# Side-chain swaps in a minibinder against an MC1 family protein

A tryptophan on a helix, flanked by a phenylalanine and a leucine, is the most distinctive residue of this site on the target, a non-histone chromosomal MC1 family protein. Much of the remaining site is rich in arginine and lysine.

Target sequence: MVREDGKRNFALREEDGSEPSEFSGNMPRQAALKAARTLEPAPSEEEAERTTIRLREKGTEKVHEYEGWAWNDDAPEVDEADDEFWLNDLESITKANVSKQGIEYLDEE

Starting minibinder, 78 residues: SNFEEEDADGKGANSPANQMDAKEQVKDLVIEQMKAGKKITADQIILGVDILQKSFVMTPATAALLKVELKAELAKRQ

The predicted pose of the binder on its target:
């Protein structure tokens, strides 16, 4: 189902079938990246645990499955900033990545 | 299982999904600072995007679009 701004809406599907959260994106992978950023971040990408992320496209039975992982990265070094540069206040950046695992359709009635 | 073309290759920072996600994440970071009352100038937007472009691996086209969008957001708050 496409939103008015062209974005698609996806429900995060838990193992018990509940859908507590929603994420939007121009495509399923973008929503998956947003969902992955809500995971508990590891200190580095190498230490990050992969977590299954299931996103059902709202209005459909189509479930996009990803593995997602998140980590904290250091804020970039800012050599040119003065006391008003906003990046100086940034302590860390939460980054995430995802790997597509497939698409499944629900057949539960 | 089915597949869709926008999901077919789900890889790499240059993919459309990763580019759109990187742009939105940086945009949200800057907007949060504007909402917190930070003084952010157009020059600081350009510099900040150039720095974060390296961290988030945005293409020049994505970074240019982000600068346009952020300048528009800045204008709304002046």
């Amino acid at each position: 189902m496409v939103r008015e701004d062209g974005k698609r809406n996806f429900a995060l599907r838990e193992e018990d079938g509940s859908e507590p959260s929603e994420f939007s994106g121009n495509m399923p992978r973008q929503a998956a990246l947003k969902a992955a950023r809500t995971l508990e971040p590891a200190p580095s990408e190498e230490e990050a645990e992969r977590t299954t992320i299931r996103l059902r496209e709202k209005g459909t039975e189509k479930v996009h499955e990803y593995e997602g992982w998140a980590w904290n990265d250091d804020a970039p070094e800012v050599d040119e900033a003065d006391d008003e540069f906003w990046l100086n206040d940034l302590e860390s950046i939460t980054k995430a990545n995802v790997s597509k695992q497939g698409i499944e359709y629900l057949d539960e009635e | 299982s089915n597949f869709e073309e926008e999901d077919a290759d789900g890889k790499g920072a240059n993919s459309p999904a990763n580019q759109m996600d990187a742009k939105e994440q940086v945009k949200d970071l800057v907007i949060e600072q504007m909402k917190a009352g930070k003084k952010i100038t157009a020059d600081q937007i350009i510099l900040g995007v150039d720095i974060l472009q390296k961290s988030f691996v945005m293409t020049p086209a994505t970074a240019a679009l982000l600068k346009v969008e952020l300048k528009a957001e800045l204008a709304k708050r002046q």

All structures and outcomes described here are computed predictions, and none has been checked by experiment.

At the start, binder helix 1 faces target Arg8, Lys62 and Lys100, and helix 2 runs along the target helix bearing Arg29, Leu33 and Arg37. The end of binder helix 2 and helix 3 surround target Phe85, Trp86 and Leu87. Each step applies one or two swaps to the working design, the best one so far.

## Step 1: D28E

Predicted binding after D28E is essentially unchanged. Neither aspartate nor the longer glutamate makes a lasting target contact from this position in binder helix 2. The starting sequence remains the working design.

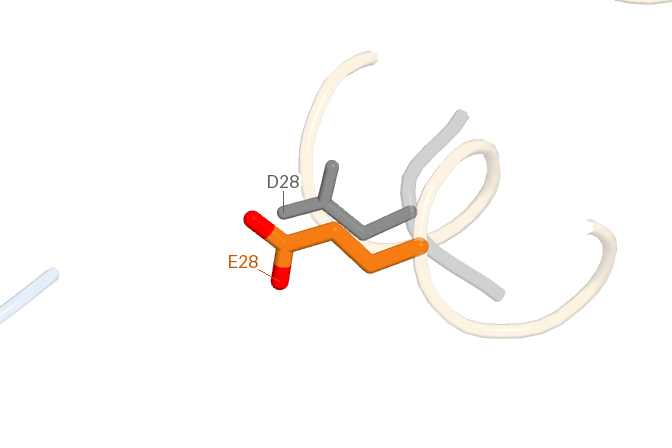
D28E, with the old side chain in gray and the new in orange; target residues, blue in the close-ups, are here too distant to be drawn. These views use one predicted model apiece and draw its polar contacts as dashes; the discussion ignores those that don't recur across predictions.

## Step 2: F3Y/D21T

If F3Y/D21T is tested, it should come out ahead of the working design. In helix 1, Tyr3 rests against target Lys100, which Phe3 only grazes. In helix 2, Thr21 keeps the contact with target Leu33 but gives up the aspartate's salt bridge to Arg37. Binder Asp9 also gains a hydrogen bond to target Ser99, while binder Pro16 and Ala17 leave target Met27. The contributions of the swaps cannot be separated, and both are carried forward.

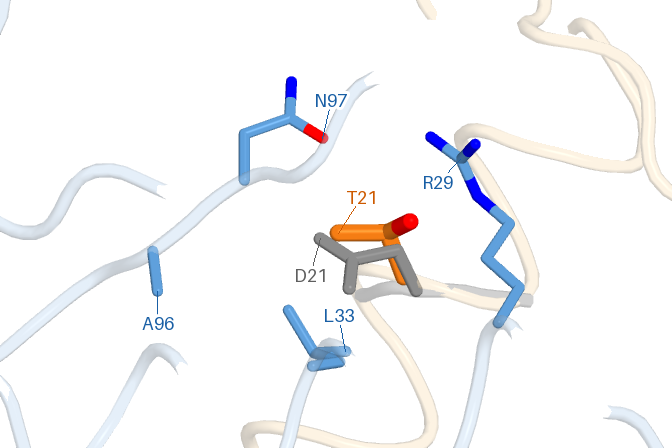
D21T among target Arg29, Leu33, Ala96 and Asn97, with the old binder laid onto the new pose.

## Step 3: G48F/F56N

Consider G48F/F56N: predicted affinity falls far below that of the working design. Beforehand, Gly48 in helix 3 lies at the edge of contact with target Phe85, Trp86 and Leu87, and Phe56 in the following loop rests on target Ile93 and Lys95. The variant has no reliable pose. A ring may crowd position 48, or asparagine may remove needed nonpolar surface at 56. Neither swap is kept.

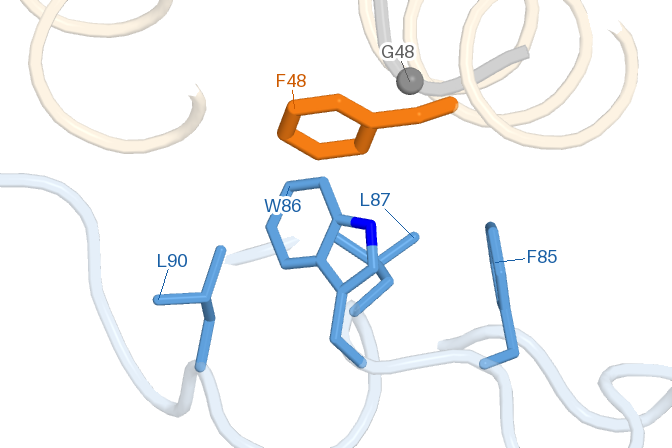
G48F beside target Phe85, Trp86, Leu87 and Leu90.

## Step 4: L47I/I51V

Modelled binding after L47I/I51V stays about the same. Both helix 3 side chains lose reach: residue 47 keeps target Phe85 but leaves Glu80, and residue 51 keeps target Pro76 and Leu87 but leaves Val78 and Phe85. This face seems to tolerate some trimming while it stays nonpolar. The working design is unchanged.

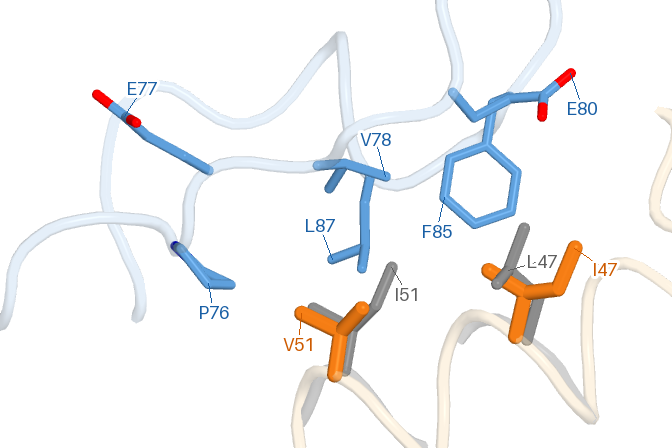
L47I/I51V with target Pro76, Val78, Glu80, Phe85 and Leu87.

## Step 5: D9L/F56R

In a test, D9L/F56R should fall behind the working design. Binder loop residue Asp9 forms a salt bridge with target Arg29 and hydrogen bonds to Ser99 and the Lys100 backbone, which a leucine side chain cannot do. Arg56 loses the phenylalanine's hold on target Ile93 and Lys95. Neither new residue finds a stable partner, and the binder shifts. Either loss could explain the result, and the pair is dropped.

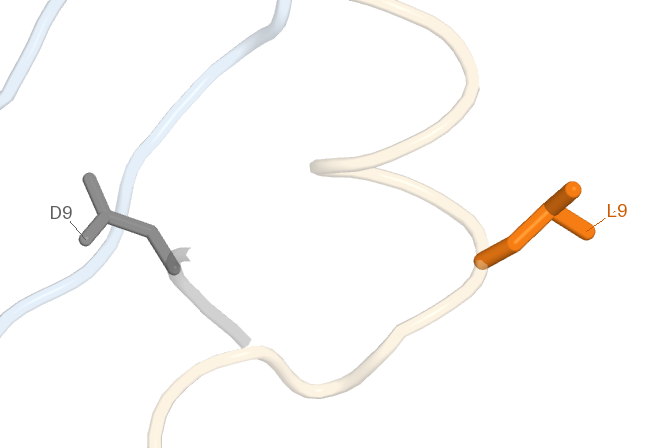
D9L, with the old binder laid onto the new pose and no target residue near enough to draw.

## Step 6: Q25E/V30W

With Q25E/V30W, both in helix 2, predicted affinity is lowered. Gln25 hydrogen bonds to the backbone of target Ala96, whereas Glu25 only leans on Arg37, perhaps because its side chain has no hydrogen to donate. Trp30 adds target Phe85 to the valine's contact with Trp86, but binder salt bridges to target Arg29 and Asp89 disappear elsewhere. The swaps are not retained.

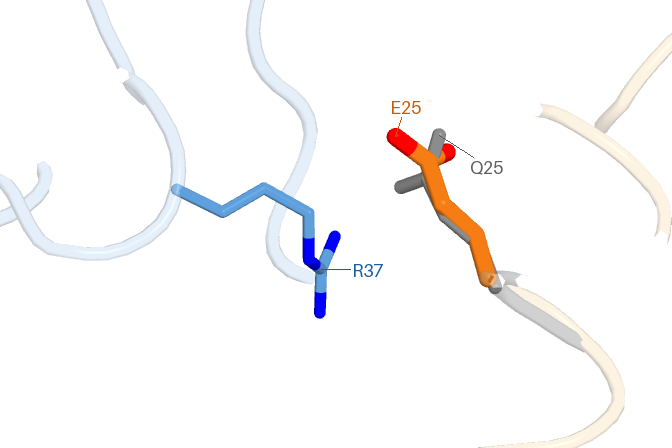
Q25E near target Arg37, with the old binder laid onto the new pose.

## Step 7: D28E/G48I

Computed binding after D28E/G48I is improved. Ile48 settles against target Phe85, Trp86 and Leu87, which glycine scarcely reaches, while residue 28 only brushes target Lys34 in either form. Since D28E alone is neutral in step 1, the gain probably comes from isoleucine filling a hydrophobic gap, and replacing glycine may also steady helix 3. Both swaps enter the working design.

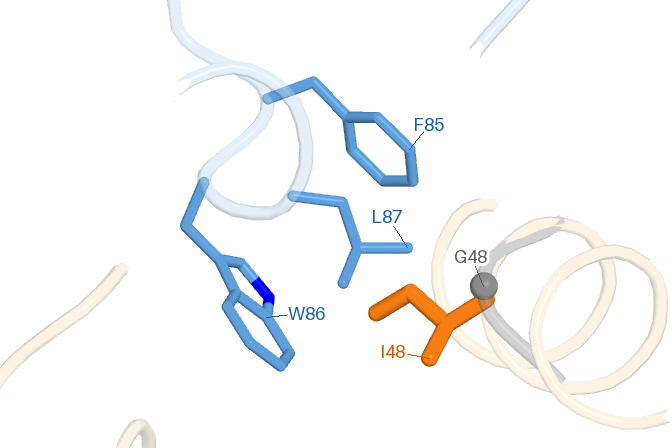
G48I with target Phe85, Trp86 and Leu87.

## Step 8: I40E/F56Q

If tested, I40E/F56Q should finish far behind the working design. Both swaps put polar groups on nonpolar loop contacts: binder Ile40 lies against target Trp86, and binder Phe56 against target Ile93 and Lys95. The variant cannot be placed with confidence, so the cost of burying polar groups is only a plausible explanation. The pair is discarded.

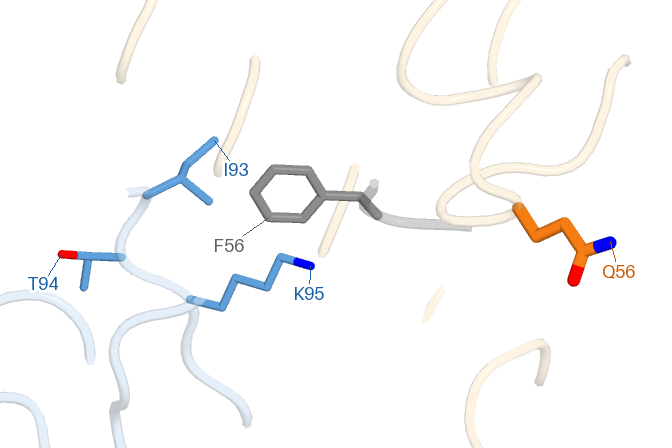
F56Q with target Ile93, Thr94 and Lys95, the variant laid onto the earlier design's pose.

## Step 9: N2Q/Q25E

Consider N2Q/Q25E: expected affinity is sharply lowered. Binder Asn2 hardly meets the target, but Gln25 now sits among target Leu33, Arg37, Lys95 and Ala96, hydrogen bonding to Arg37 and the Ala96 backbone. No dependable pose emerges for the variant. Q25E, shared with step 6, is the likelier cause, although neither step isolates it. The working design stands.

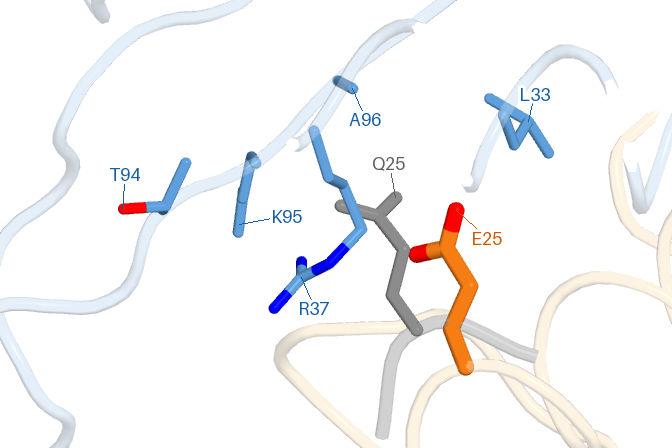
Q25E among target Leu33, Arg37, Thr94, Lys95 and Ala96.

## Step 10: T21D/I48G

Predicted binding after T21D/I48G is greatly reduced. Both swaps restore starting residues. Asp21 regains its salt bridge to target Arg37, while Gly48 all but loses touch with target Phe85, Trp86 and Leu87. The binder moves, and its Asp7 parts from target Arg29. The recovered salt bridge evidently does not compensate, so Thr21 and Ile48 stay.

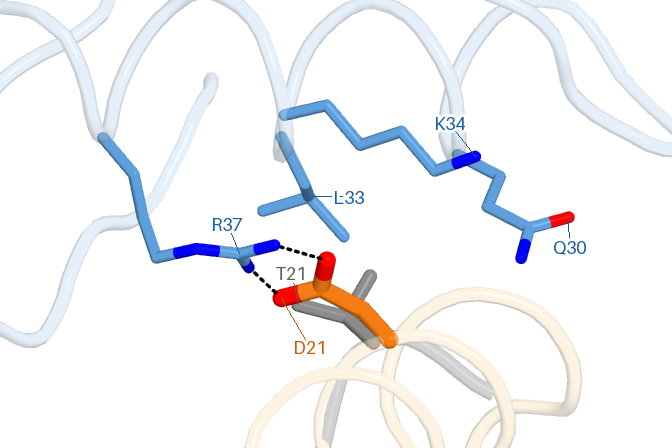
T21D with target Gln30, Leu33, Lys34 and Arg37, the old binder laid onto the new pose.

## Step 11: Y3N/D9W

Y3N/D9W, if tested, should trail the working design. Binder Tyr3 and Asp9 both hydrogen bond to the backbone of target Lys100, and the aspartate also engages target Arg29 and Ser99. Neither Asn3 nor Trp9 holds a contact, and binder Asp7 loses target Met27, Arg29 and Tyr66. As in step 5, a hydrophobic residue at 9 seems ill suited to this polar network, though a second swap again clouds the cause. Neither is kept.

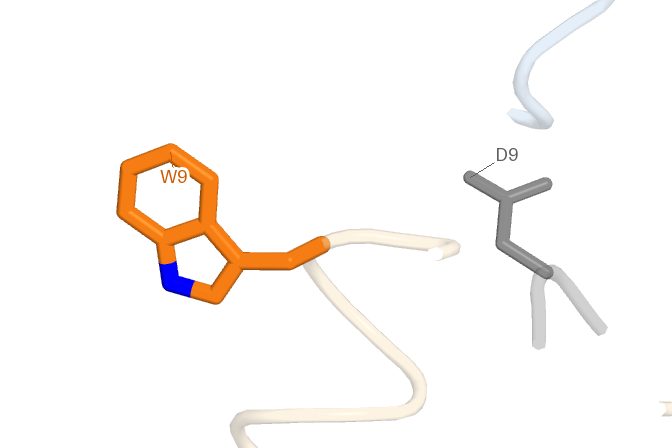
D9W, with the old binder laid onto the new pose and no target residue within drawing distance.

## Step 12: Y3E/Q25N

With Y3E/Q25N, predicted affinity is raised. Glu3 exchanges the tyrosine's contacts with target Lys100 for salt bridges to Arg8 and Lys62, a reasonable match to this basic surface. The shorter Asn25 sheds the glutamine's packing but keeps the hydrogen bonds to target Arg37 and the Ala96 backbone, suggesting that the amide matters more than its length. Binder Glu28 also comes to rest on target Arg37. The gain belongs to the pair, and both are carried forward.

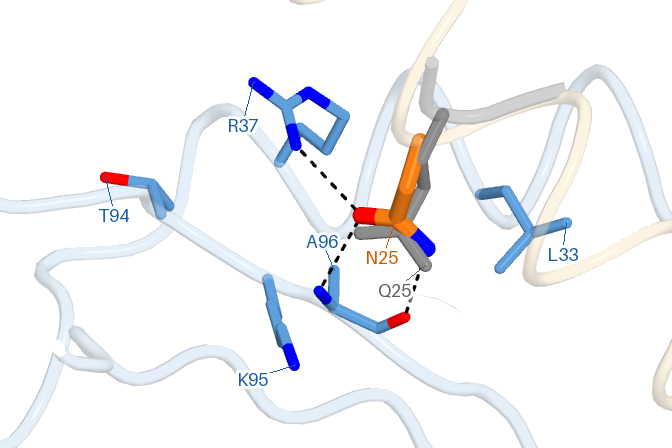
Q25N among target Leu33, Arg37, Thr94, Lys95 and Ala96.

## Step 13: T21F/K71L

Modelled binding after T21F/K71L is much weaker. Thr21 fits against target Leu33 and Asn97, whereas the larger Phe21 meets Leu33, Arg37 and Ala96. The pose changes, and binder Asp7 loses its bonds to target Arg29 and Tyr66. Residue 71, in helix 4, has no lasting target contact in either form, so displacement by the ring is the more likely cause. Both swaps are set aside.

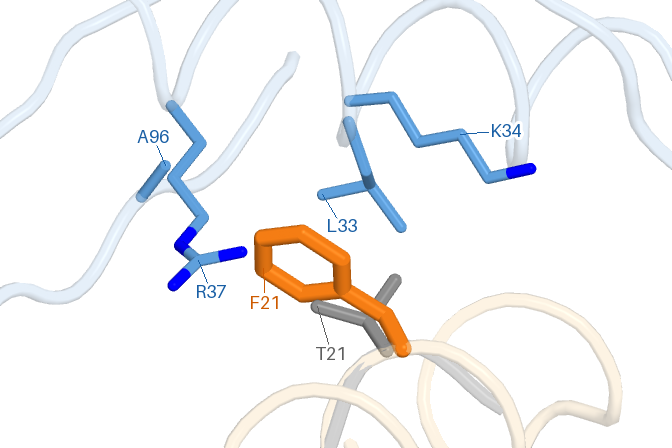
T21F with target Leu33, Lys34, Arg37 and Ala96, the old binder laid onto the new pose.

## Step 14: L52M

If L52M is tested, it should come out ahead of the working design. In helix 3, Leu52 touches target Pro76 and Leu87, and Met52 keeps only Pro76, so its own contacts do not explain the gain. Nearby, binder Lys54 newly meets target Pro76 and hydrogen bonds to the Glu77 backbone. The flexible, unbranched methionine may let the helix settle against this target loop. The swap is adopted.

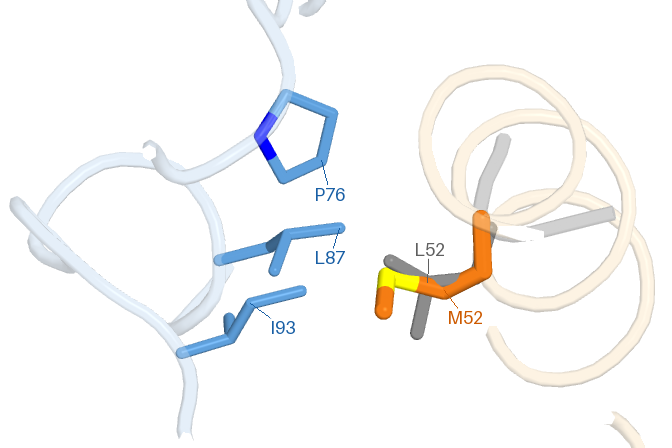
L52M with target Pro76, Leu87 and Ile93.

## Step 15: T21E/E28D

Consider T21E/E28D: computed affinity drops steeply. In the working design, Thr21 touches target Leu33 and hydrogen bonds to Asn97, and Glu28 lies along target Lys34 and Arg37. The variant yields no trustworthy pose. A long, charged side chain may not fit at 21, and aspartate may now be too short at 28. The pair is dropped.

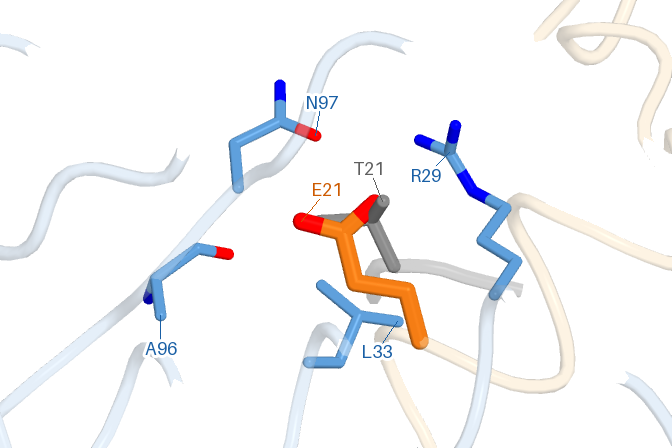
T21E among target Arg29, Leu33, Ala96 and Asn97.

## Step 16: F56L

Predicted binding after F56L is strongly reduced. Leu56 still touches target Ile93 and Lys95, so the local partners do not account for the loss. Farther away, binder Glu3 loses its salt bridge to target Arg8, and binder Asp7 its backbone hydrogen bond to target Arg29. This lone swap suggests that the broad aromatic ring seats the binder in a way that leucine cannot. Phe56 is retained.

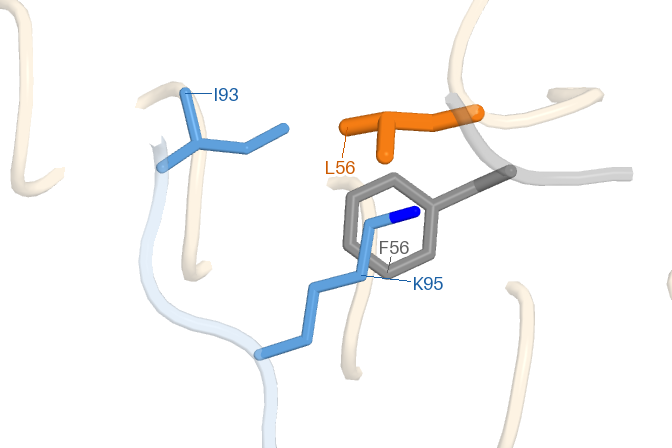
F56L beside target Ile93 and Lys95.

## Step 17: K23E/K38N

In a test, K23E/K38N should come out level with the working design. Residue 23 in helix 2 only skims target Gln30 with either charge, and loop residue 38 touches target Trp86 as lysine or asparagine. Binder Phe56 loses contact with target Ile93 at no evident cost. The swaps are not adopted.

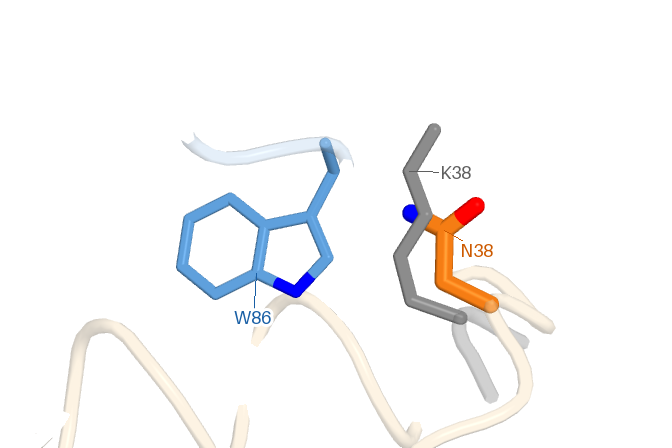
K38N beside target Trp86.

## The final design: F3E/D21T/Q25N/D28E/G48I/L52M

The best design overall comes from step 14. It is predicted to bind far better than the start, and its interface is modelled with confidence.

Final sequence: SNEEEEDADGKGANSPANQMTAKENVKELVIEQMKAGKKITADQIILIVDIMQKSFVMTPATAALLKVELKAELAKRQ

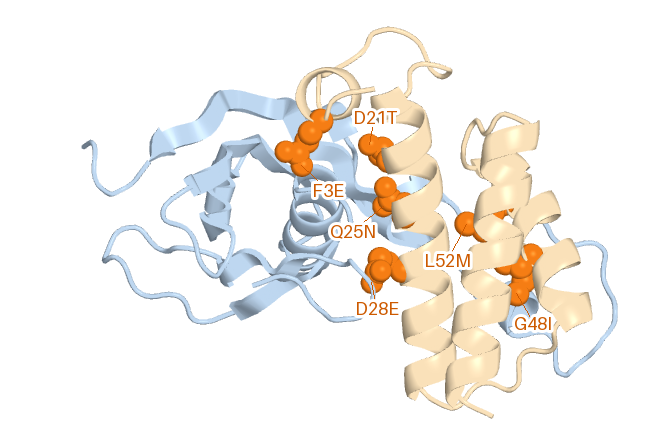
The final complex, with the target in pale blue, the binder in pale orange and side chains that differ from the start as orange spheres.

The predictions favor a binder that combines a hydrophobic face with an acidic end. Around target Phe85, Trp86, Leu87 and Pro76, they favor nonpolar binder residues: Val30, Ile40, isoleucine rather than glycine at 48, and methionine at 52, with some latitude at 47 and 51. Beside target Ile93 and Lys95, they favor phenylalanine at 56, where even leucine fares badly.

Toward target Arg8, Arg29 and Lys100, the preferred design presents Glu3, Asp7 and Asp9. Along helix 2, it carries a small, neutral threonine at 21 for target Leu33 and Asn97, and an amide at 25 for target Arg37 and the Ala96 backbone.

The predictions disfavor replacing Phe56 and, on the less certain evidence of paired swaps, a hydrophobic residue at 9, an acid or a large ring at 21, and glutamate at 25 or 40. Even on this basic site, negative charge appears to help only at particular positions.